Side-chain replacements in a nanobody against coffee R1A-3

The target is the late blight resistance protein homolog R1A-3 of Coffea arabica, possibly a single domain of it.

Target sequence: MEGQRWELMEGGFPKLRVLTLTYFKVVEWTETDPDSDDYFLCLQQLNLDSTRILKMMPSCLGRISTLETIEIDHCGDRVKSLVREIEEAQKNYGNVNLEIIID

The starting design is a 119-residue nanobody that finds no well-defined position on the target.

Starting sequence: QVQLVESGGGLVQAGGSLRLSCAASGSISRILPSGWYRQAPGKQRELVATIFSDGSTDYADSVKGRFTISRDNAKNTVYLQMNSLKPEDTAVYYCRHAIITRRPYRPYWGQGTQVTVSS

The two are predicted to dock like this:
């Protein structure tokens, strides 16, 4: 499956609290510097809707301490697995209250 | 601190097989998803196979039925068994481990190993 790559740049979206991706046409969603924490500094909620071709999510999502909710709607088993890996990382670093909502 | 060592690449005739391995070493607390990617000259890198922490797997359509990803958790090693190789499988293959260490969770990449399939 062919598709786009999106590299999240350092300092992008510093005040964004809610990110909703609907029909997100990206296959690989990554960050430019995986050692940086300067991504989504205020993000609390990530919503994925009808995002079925995504195969990679940025590792920084596993480290964002403000993240409270990830909601998935109509995204399929691959995206579900990606979100479960993010949840495991978040729990390992102390965010045990992250809520995953799968529809 | 964390190093990935890939092996198993090389030159093989069409129809042949190769087994790639990628061992992660260092101060590793947990390895979450592991995978193999490939990049042919002039093309974008593509995901070939992923194995998740629960053991489930996912493959690119172009390799389903021919390639098998597996993992030995005791050795922190991921494998890619490549059967029925075709010239279009020629690429540099990279392993990727998403690893939890004392440092924050992040991906680690191997240096790449060349796979060349001659007709």
């Amino acid at each position: 499956m062919e598709g786009q790559r999106w590299e999240l740049m350092e300092g992008g979206f510093p005040k964004l609290r809610v990110l909703t991706l609907t029909y997100f046409k990206v296959v690989e969603w990554t960050e430019t510097d995986p050692d940086s924490d300067d991504y989504f500094l205020c993000l609390q909620q990530l919503n994925l809707d009808s995002t079925r071709i995504l195969k990679m999510m940025p590792s920084c999502l596993g480290r964002i301490s403000t993240l409270e909710t990830i909601e998935i709607d109509h995204c399929g088993d691959r995206v579900k697995s990606l979100v479960r890996e993010i949840e495991e990382a978040q729990k390992n670093y102390g965010n045990v209250n992250l809520e995953i909502i799968i529809d | 601190q964390v190093q990935l060592v890939e092996s198993g690449g090389g030159l093989v005739q069409a129809g042949g097989s190769l087994r790639l391995s990628c061992a992660a070493s260092g101060s590793i607390s947990r390895i979450l998803p592991s995978g193999w990617y490939r990049q042919a000259p002039g093309k974008q890198r593509e995901l070939v196979a992923t194995i998740f922490s629960d053991g489930s797997t996912d493959y690119a359509d172009s390799v389903k039925g021919r390639f098998t990803i597996s993992r030995d958790n005791a050795k922190n090693t991921v494998y890619l068994q490549m059967n029925s190789l075709k010239p279009e499988d020629t690429a540099v293959y990279y392993c990727r481990h998403a690893i939890i260490t004392r440092r924050p969770y992040r991906p680690y990449w191997g240096q790449g190993t060349q796979v060349t399939v001659s007709s």

All structures here are models, and all effects on binding are computed estimates that no experiment has tested. Residues are numbered sequentially along each chain, without an antibody numbering scheme. Every replacement is in the nanobody, and each variant is built on and compared with the reference, the best design up to that point.

(1) With L32N, affinity for the target will probably decrease. A hydrophobic leucine in CDR1 becomes a polar amide. Neither design docks convincingly, so no particular contact can be blamed.

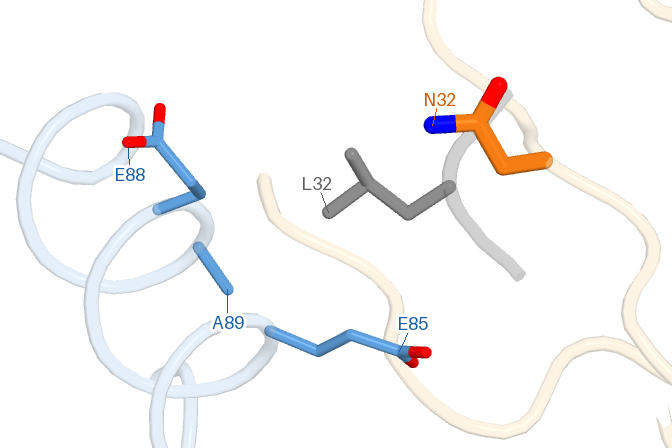
L32N near target Glu85, Glu88 and Ala89, with the old side chain gray, the new one orange and target residues blue. Throughout, dashed lines are the polar contacts of just the one model drawn; some don't hold up in repeat predictions, and the text doesn't count them.

(2) Variant I100F/Y105K/P107Q is modeled as a weaker binder. CDR3 exchanges one aromatic ring for another elsewhere, gains a positive charge and loses a proline's constraint. The pose stays uncertain, and the three effects cannot be separated.

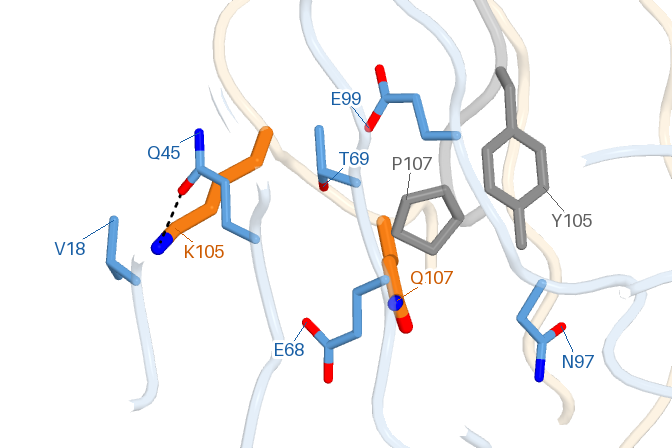
Y105K and P107Q near target Val18, Gln45, Glu68 and Thr69, with the old binder laid onto the new pose.

(3) The predicted effect of Y105T on binding is a reduction. Threonine keeps a hydroxyl in CDR3 but gives up the ring. Lost packing surface is a possible cause, though there is no reliable pose to confirm it.

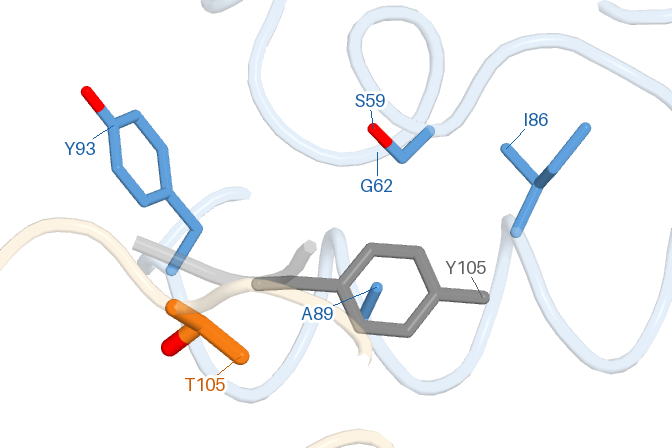
Y105T near target Ser59, Gly62, Ile86, Ala89 and Tyr93.

(4) With L32F, Y105H and P107L together, affinity is expected to fall. CDR1 gains an aromatic ring, while CDR3 receives a smaller, more polar ring and a leucine. The nanobody remains unsettled, leaving the loss unexplained.

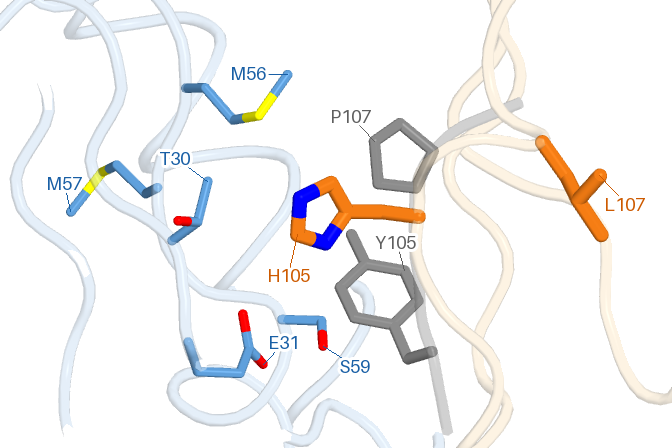
Y105H and P107L near target Thr30, Glu31, Met56, Met57 and Ser59, with the old binder laid onto the new pose.

(5) Variant P33R/Y105D/R106F behaves in the model as a poorer binder. It adds positive charge to CDR1 and makes CDR3 more acidic, without producing a dependable interface.

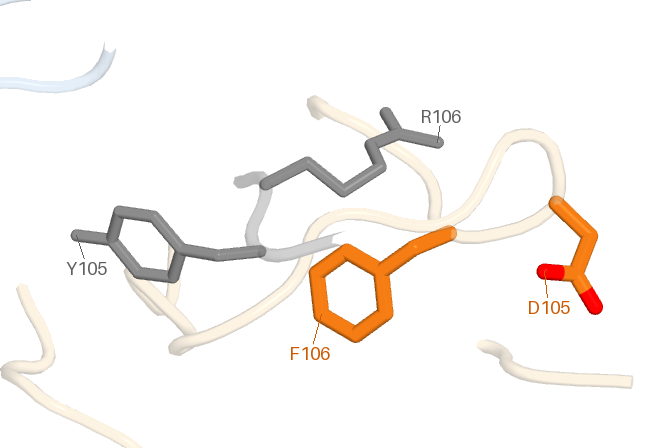
Y105D and R106F, with the old binder laid onto the new pose and no target residue close enough to draw.

(6) The computed effect of S53T, S56R and D58G is a reduction in binding. CDR2 gains a methyl group and a long cation and loses a carboxylate. Docking is again too uncertain to suggest why this hurts.

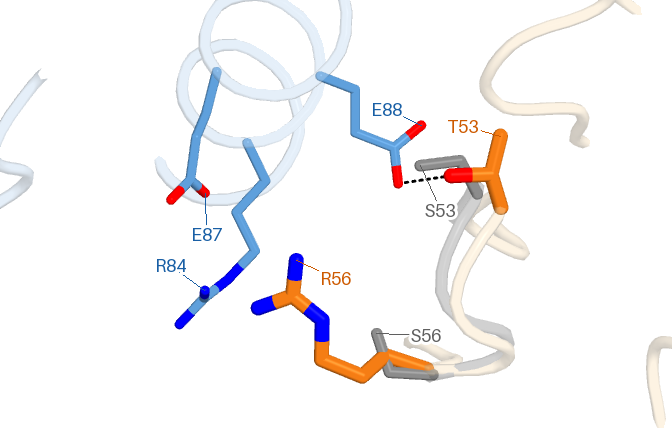
S53T and S56R near target Arg84, Glu87 and Glu88, with the old binder laid onto the new pose.

(7) With Y105M, affinity will probably decrease. The pose remains undefined. Like threonine, flexible and hydrophobic methionine fails to stand in for this CDR3 tyrosine in the starting design.

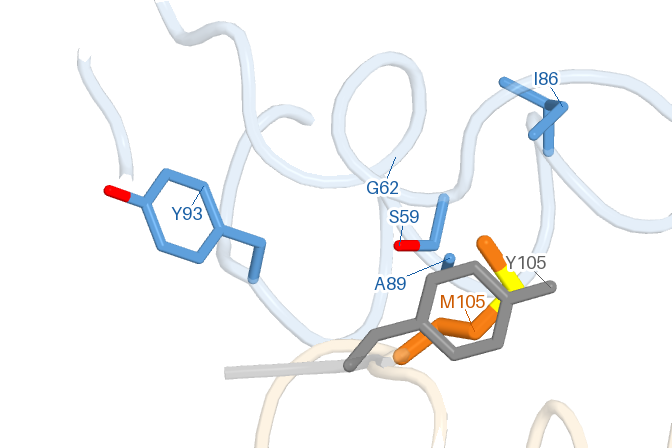
Y105M near target Ser59, Gly62, Ile86, Ala89 and Tyr93.

(8) Variant P33R is predicted to be a compromised binder. This isolates the CDR1 replacement of variant 5 and shows it to be unfavorable alone, although no trustworthy contacts are available to explain it.

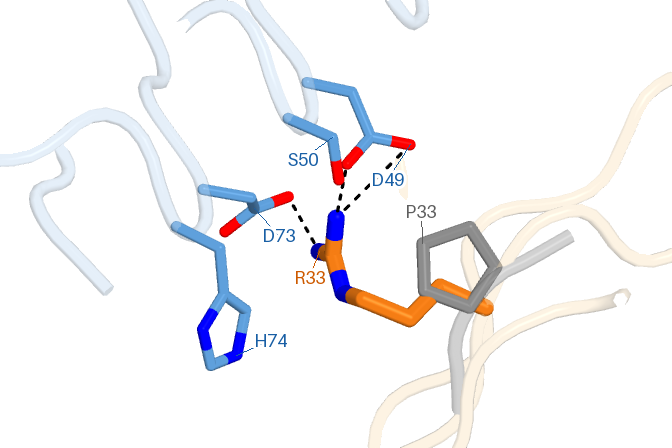
P33R near target Asp49, Ser50, Asp73 and His74, with the old binder laid onto the new pose.

(9) The predicted effect of S53T is about neutral. The CDR2 hydroxyl is retained, and the extra methyl does not settle the pose. The loss in variant 6 therefore probably involves S56R, D58G or the combination.

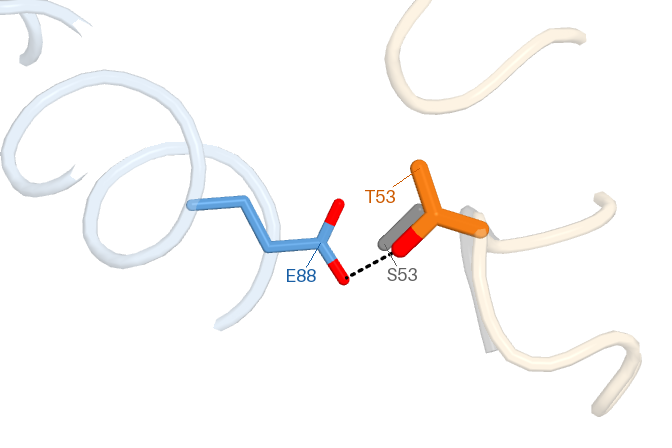
S53T near target Glu88, with the old binder laid onto the new pose.

(10) With A98L, affinity is expected to increase greatly, and this variant becomes the reference. The nanobody now adopts a defined pose. Its Arg30 forms a salt bridge with target Glu88, its Pro33 rests against target Glu85, and its Pro107 against target Pro34. Leu98 itself, in CDR3, only grazes target Ser59, so direct contact hardly accounts for the gain. The larger hydrophobic side chain may instead support a loop shape suited to docking.

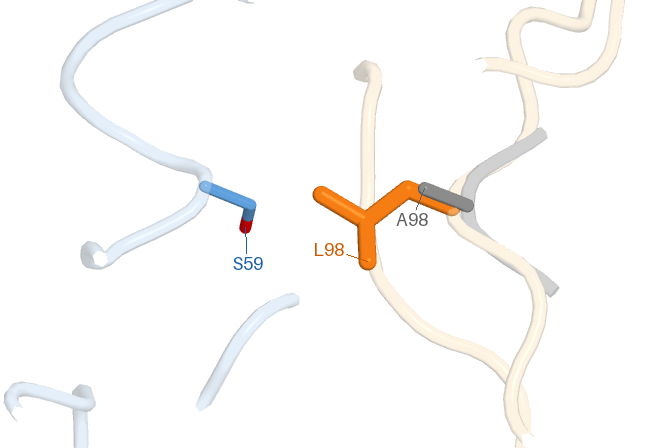
A98L near target Ser59.

(11) Variant R30E/P33E/P107D is modeled as a far weaker binder, and the defined pose is lost. In CDR1, Arg30 and Pro33 had met target Glu88 and Glu85, so the new glutamates would face like charges. In CDR3, an aspartate replaces the nonpolar ring that lay against target Pro34. Repulsion and lost packing are both plausible, but no single replacement can be held responsible.

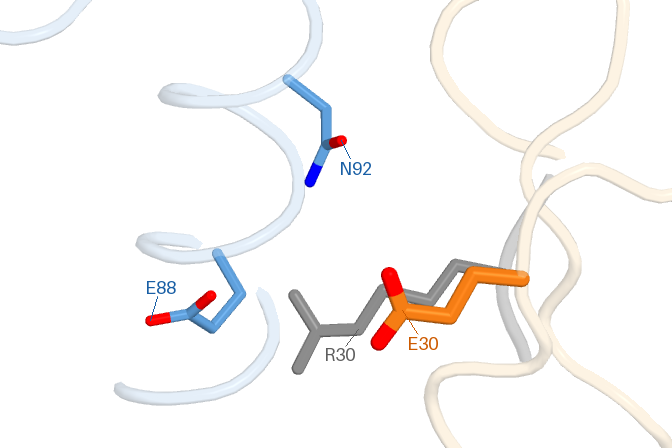
R30E near target Glu88 and Asn92, with the variant laid onto the earlier design's pose.

(12) The computed effect of P104G is a large improvement, and the replacement is carried forward. Pro104 in CDR3 had packed against target Arg63, whereas glycine only skims Arg63 and Tyr93. The gains appear in CDR2, where Phe52 now packs against target Arg78, Ser53 meets target Glu85, and Asp54 hydrogen-bonds to target Ser81. In exchange, the nanobody's Leu32 leaves Ala89, its Tyr105 leaves Gly62, and its Gln44 loses a backbone hydrogen bond with Glu2. Glycine permits backbone angles that proline forbids, which may let the whole binding face seat better.

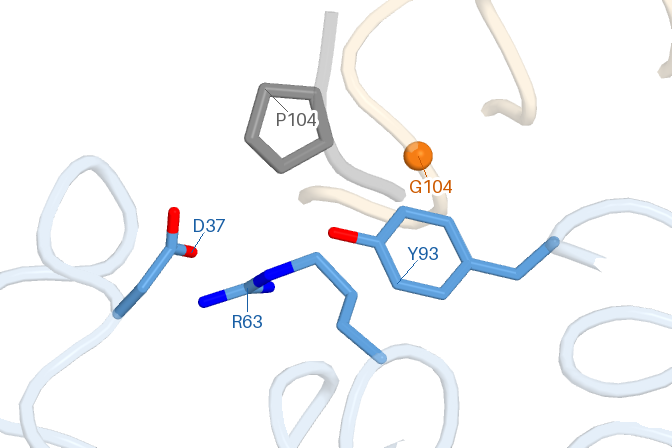
P104G near target Asp37, Arg63 and Tyr93.

(13) With P33G, R103Y and Y105L, affinity will probably increase, and all three enter the reference. Gly33 in CDR1 retains only a trace of the proline's contact with target Glu85. In CDR3, Tyr103 gives up the arginine's salt bridge to target Asp35 and lightly brushes Arg63 and Tyr93. Leu105 keeps the tyrosine's packing on target Ser59 and Ala89 and its backbone hydrogen bond with Arg63, but loses the bond with Ser59 and the contact with Ile86.

Elsewhere, framework Arg45 gains a salt bridge to target Glu28. In CDR2, the Ser53 side chain switches its hydrogen bond from target Glu85 to Glu88, Ser56 switches from Arg78 to Ser81, and Asp58 leaves Lys55. Since the replaced residues mostly lose contacts, the benefit may lie in this wider adjustment, and it belongs to the set as a whole.

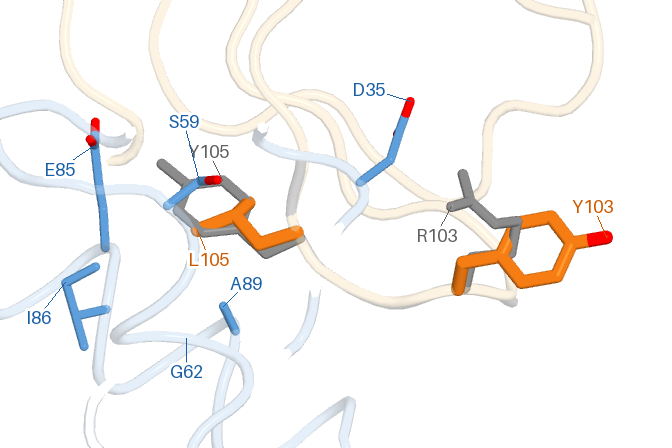
Y105L and R103Y near target Asp35, Ser59, Gly62, Glu85, Ile86 and Ala89.

(14) Variant R96K behaves in the model as a weaker binder. Arg96, at the base of CDR3, packs against target Met56, while lysine finds no lasting partner. The pose shifts: the nanobody's Phe52 reaches target Glu28 and Met56, but its Tyr37 leaves Met56 and its Leu32 leaves Glu88. Because the charge is conserved, the arginine's length and flat guanidinium group seem to be what matter.

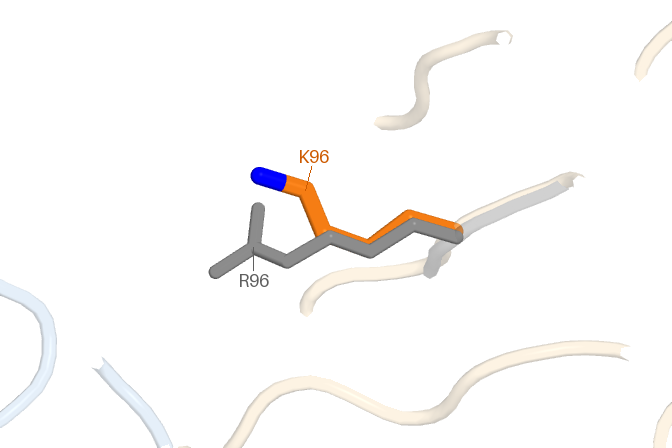
R96K, with the old binder laid onto the new pose and no target residue close enough to draw.

(15) The predicted effect of I100R is a severe reduction in binding. Ile100 in CDR3 packs against target Asn92, and with arginine the nanobody no longer docks reliably. Although the target has glutamates nearby, a long, charged side chain apparently cannot take over from a compact hydrophobic one here.

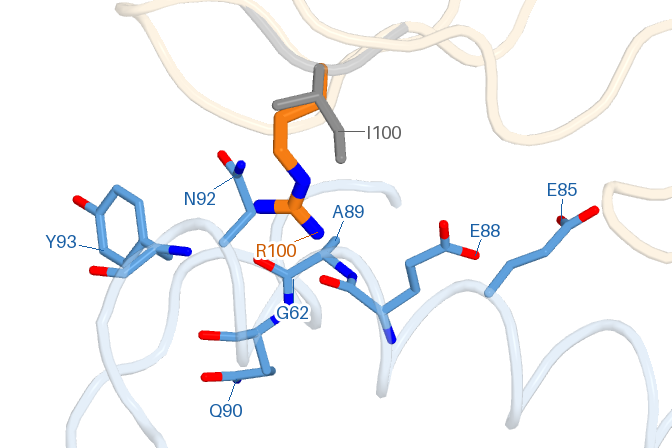
I100R near target Glu85, Glu88, Ala89, Asn92 and Tyr93, with the variant laid onto the earlier design's pose.

(16) With L32I, G33F and S53Y, affinity is expected to drop sharply. In CDR1, Ile32 keeps the leucine's contact with target Glu85 but not Glu88, and Phe33 lands on target Met56. In CDR2, Tyr53 still packs against Glu85 but loses the serine's hydrogen bonds with both glutamates. The pose shifts, creating salt bridges from Arg30 to target Glu85 and from Asp58 to target Lys55, while the framework contacts of Tyr37 with Met56 and Arg45 with Glu28 disappear. The two added rings may crowd a closely fitted surface, though neither is tested alone.

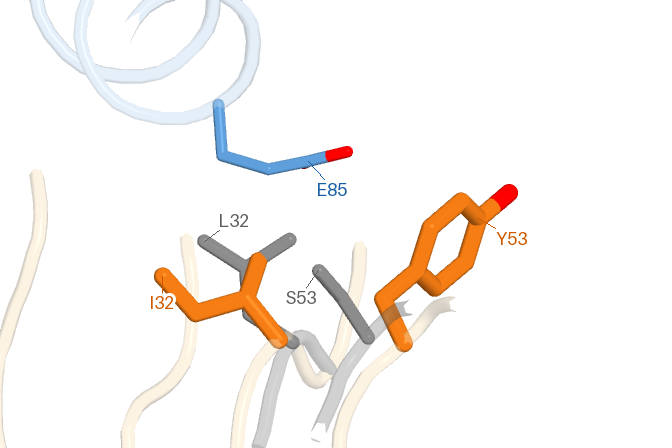
S53Y and L32I near target Glu85, with the old binder laid onto the new pose.

(17) Variant L32F/F52I/L105A is modeled as a much poorer binder. Phe32 in CDR1 adds target Ala89 to the leucine's contacts. However, Ile52 in CDR2 reaches only target Arg78 and Ser81, where phenylalanine also covered Leu82 and Glu85. Ala105 in CDR3 keeps the backbone hydrogen bond with target Arg63 but no longer packs on Ser59 or Ala89. The nanobody's Arg45 also loses its salt bridge, and new contacts from Leu47, Thr50 and Ser53 do not compensate. Reduced packing at positions 52 and 105 is a reasonable, but unisolated, explanation.

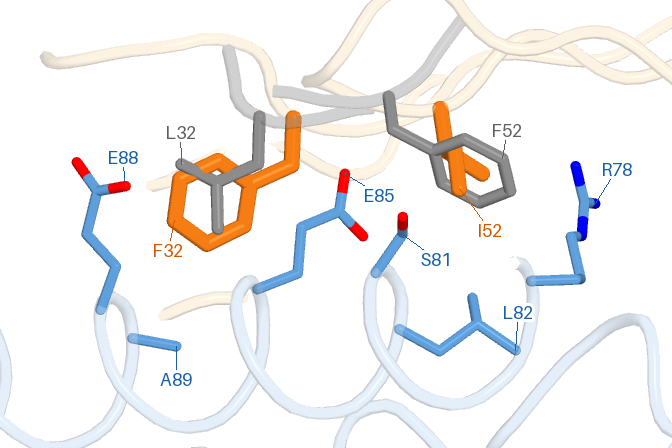
F52I and L32F near target Arg78, Ser81, Leu82, Glu85, Glu88 and Ala89.

(18) The computed effect of L105W is a large reduction in binding. Tryptophan touches a broad patch of target Met56, Pro58, Ser59, Leu82, Glu85 and Ile86, with a backbone hydrogen bond to Ser59. It does so in a different pose, without the leucine's links to Ala89 and Arg63. The indole is probably too large for the original seat, and extensive contact by one CDR3 residue does not repay the rearrangement.

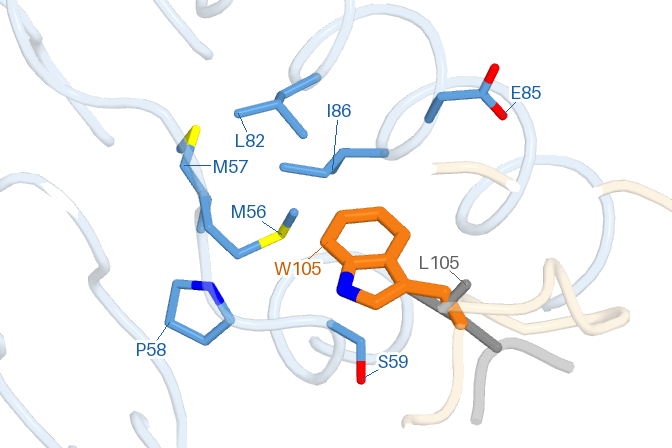
L105W near target Met56, Pro58, Ser59, Leu82, Glu85 and Ile86, with the old binder laid onto the new pose.

(19) With R30K, affinity will probably stay about the same, and the reference is unchanged. Lysine reproduces both the packing and the salt bridge that this CDR1 arginine makes with target Glu88. In contrast to position 96, either long, positive side chain appears to serve.

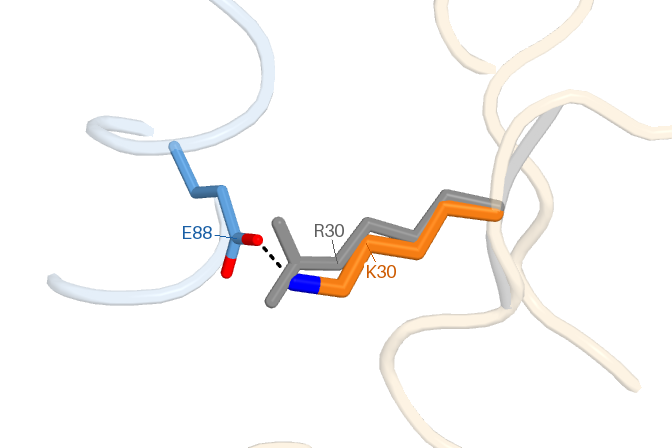
R30K near target Glu88.

The best design overall is variant 13, which carries P33G, A98L, R103Y, P104G and Y105L. It has a well-defined modeled interface and is predicted to bind far better than the starting design.

Final sequence: QVQLVESGGGLVQAGGSLRLSCAASGSISRILGSGWYRQAPGKQRELVATIFSDGSTDYADSVKGRFTISRDNAKNTVYLQMNSLKPEDTAVYYCRHLIITRYGLRPYWGQGTQVTVSS

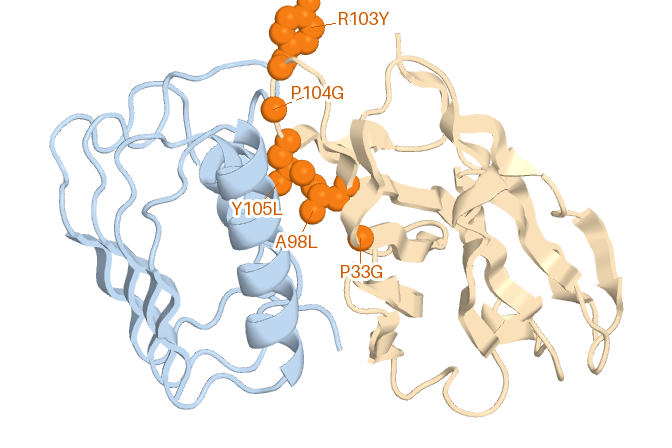
The final complex, with the target pale blue, the binder pale orange and the side chains that differ from the start as orange spheres.

The predictions favor a binder that follows the target's helical surface from Arg78 to Asn92 with matching charges and close packing. Target Glu88 takes arginine or lysine at binder position 30, and target Arg78 pairs with Asp58. Leu32, Phe52 and Ile100 supply nonpolar surface, while the small polar Ser53, Asp54 and Ser56 make hydrogen bonds with target Ser81, Glu85 and Glu88. Beside this surface, a medium-sized leucine at 105 fits against target Ser59 and Ala89, and binder Arg106 forms a salt bridge with Asp35. Target Met56 is covered by binder Tyr37, Arg96 and Trp109, and target Glu28 pairs with binder Arg45.

The largest predicted gains come from leucine at 98 and glycine at 104, which scarcely touch the target and probably act through the shape of CDR3. The models disfavor lysine at 96, arginine at 100 and tryptophan at 105. On the less direct evidence of combined replacements, they also disfavor acidic residues facing target Glu85 and Glu88, bulky rings at 33 and 53, and smaller side chains at 52 and 105.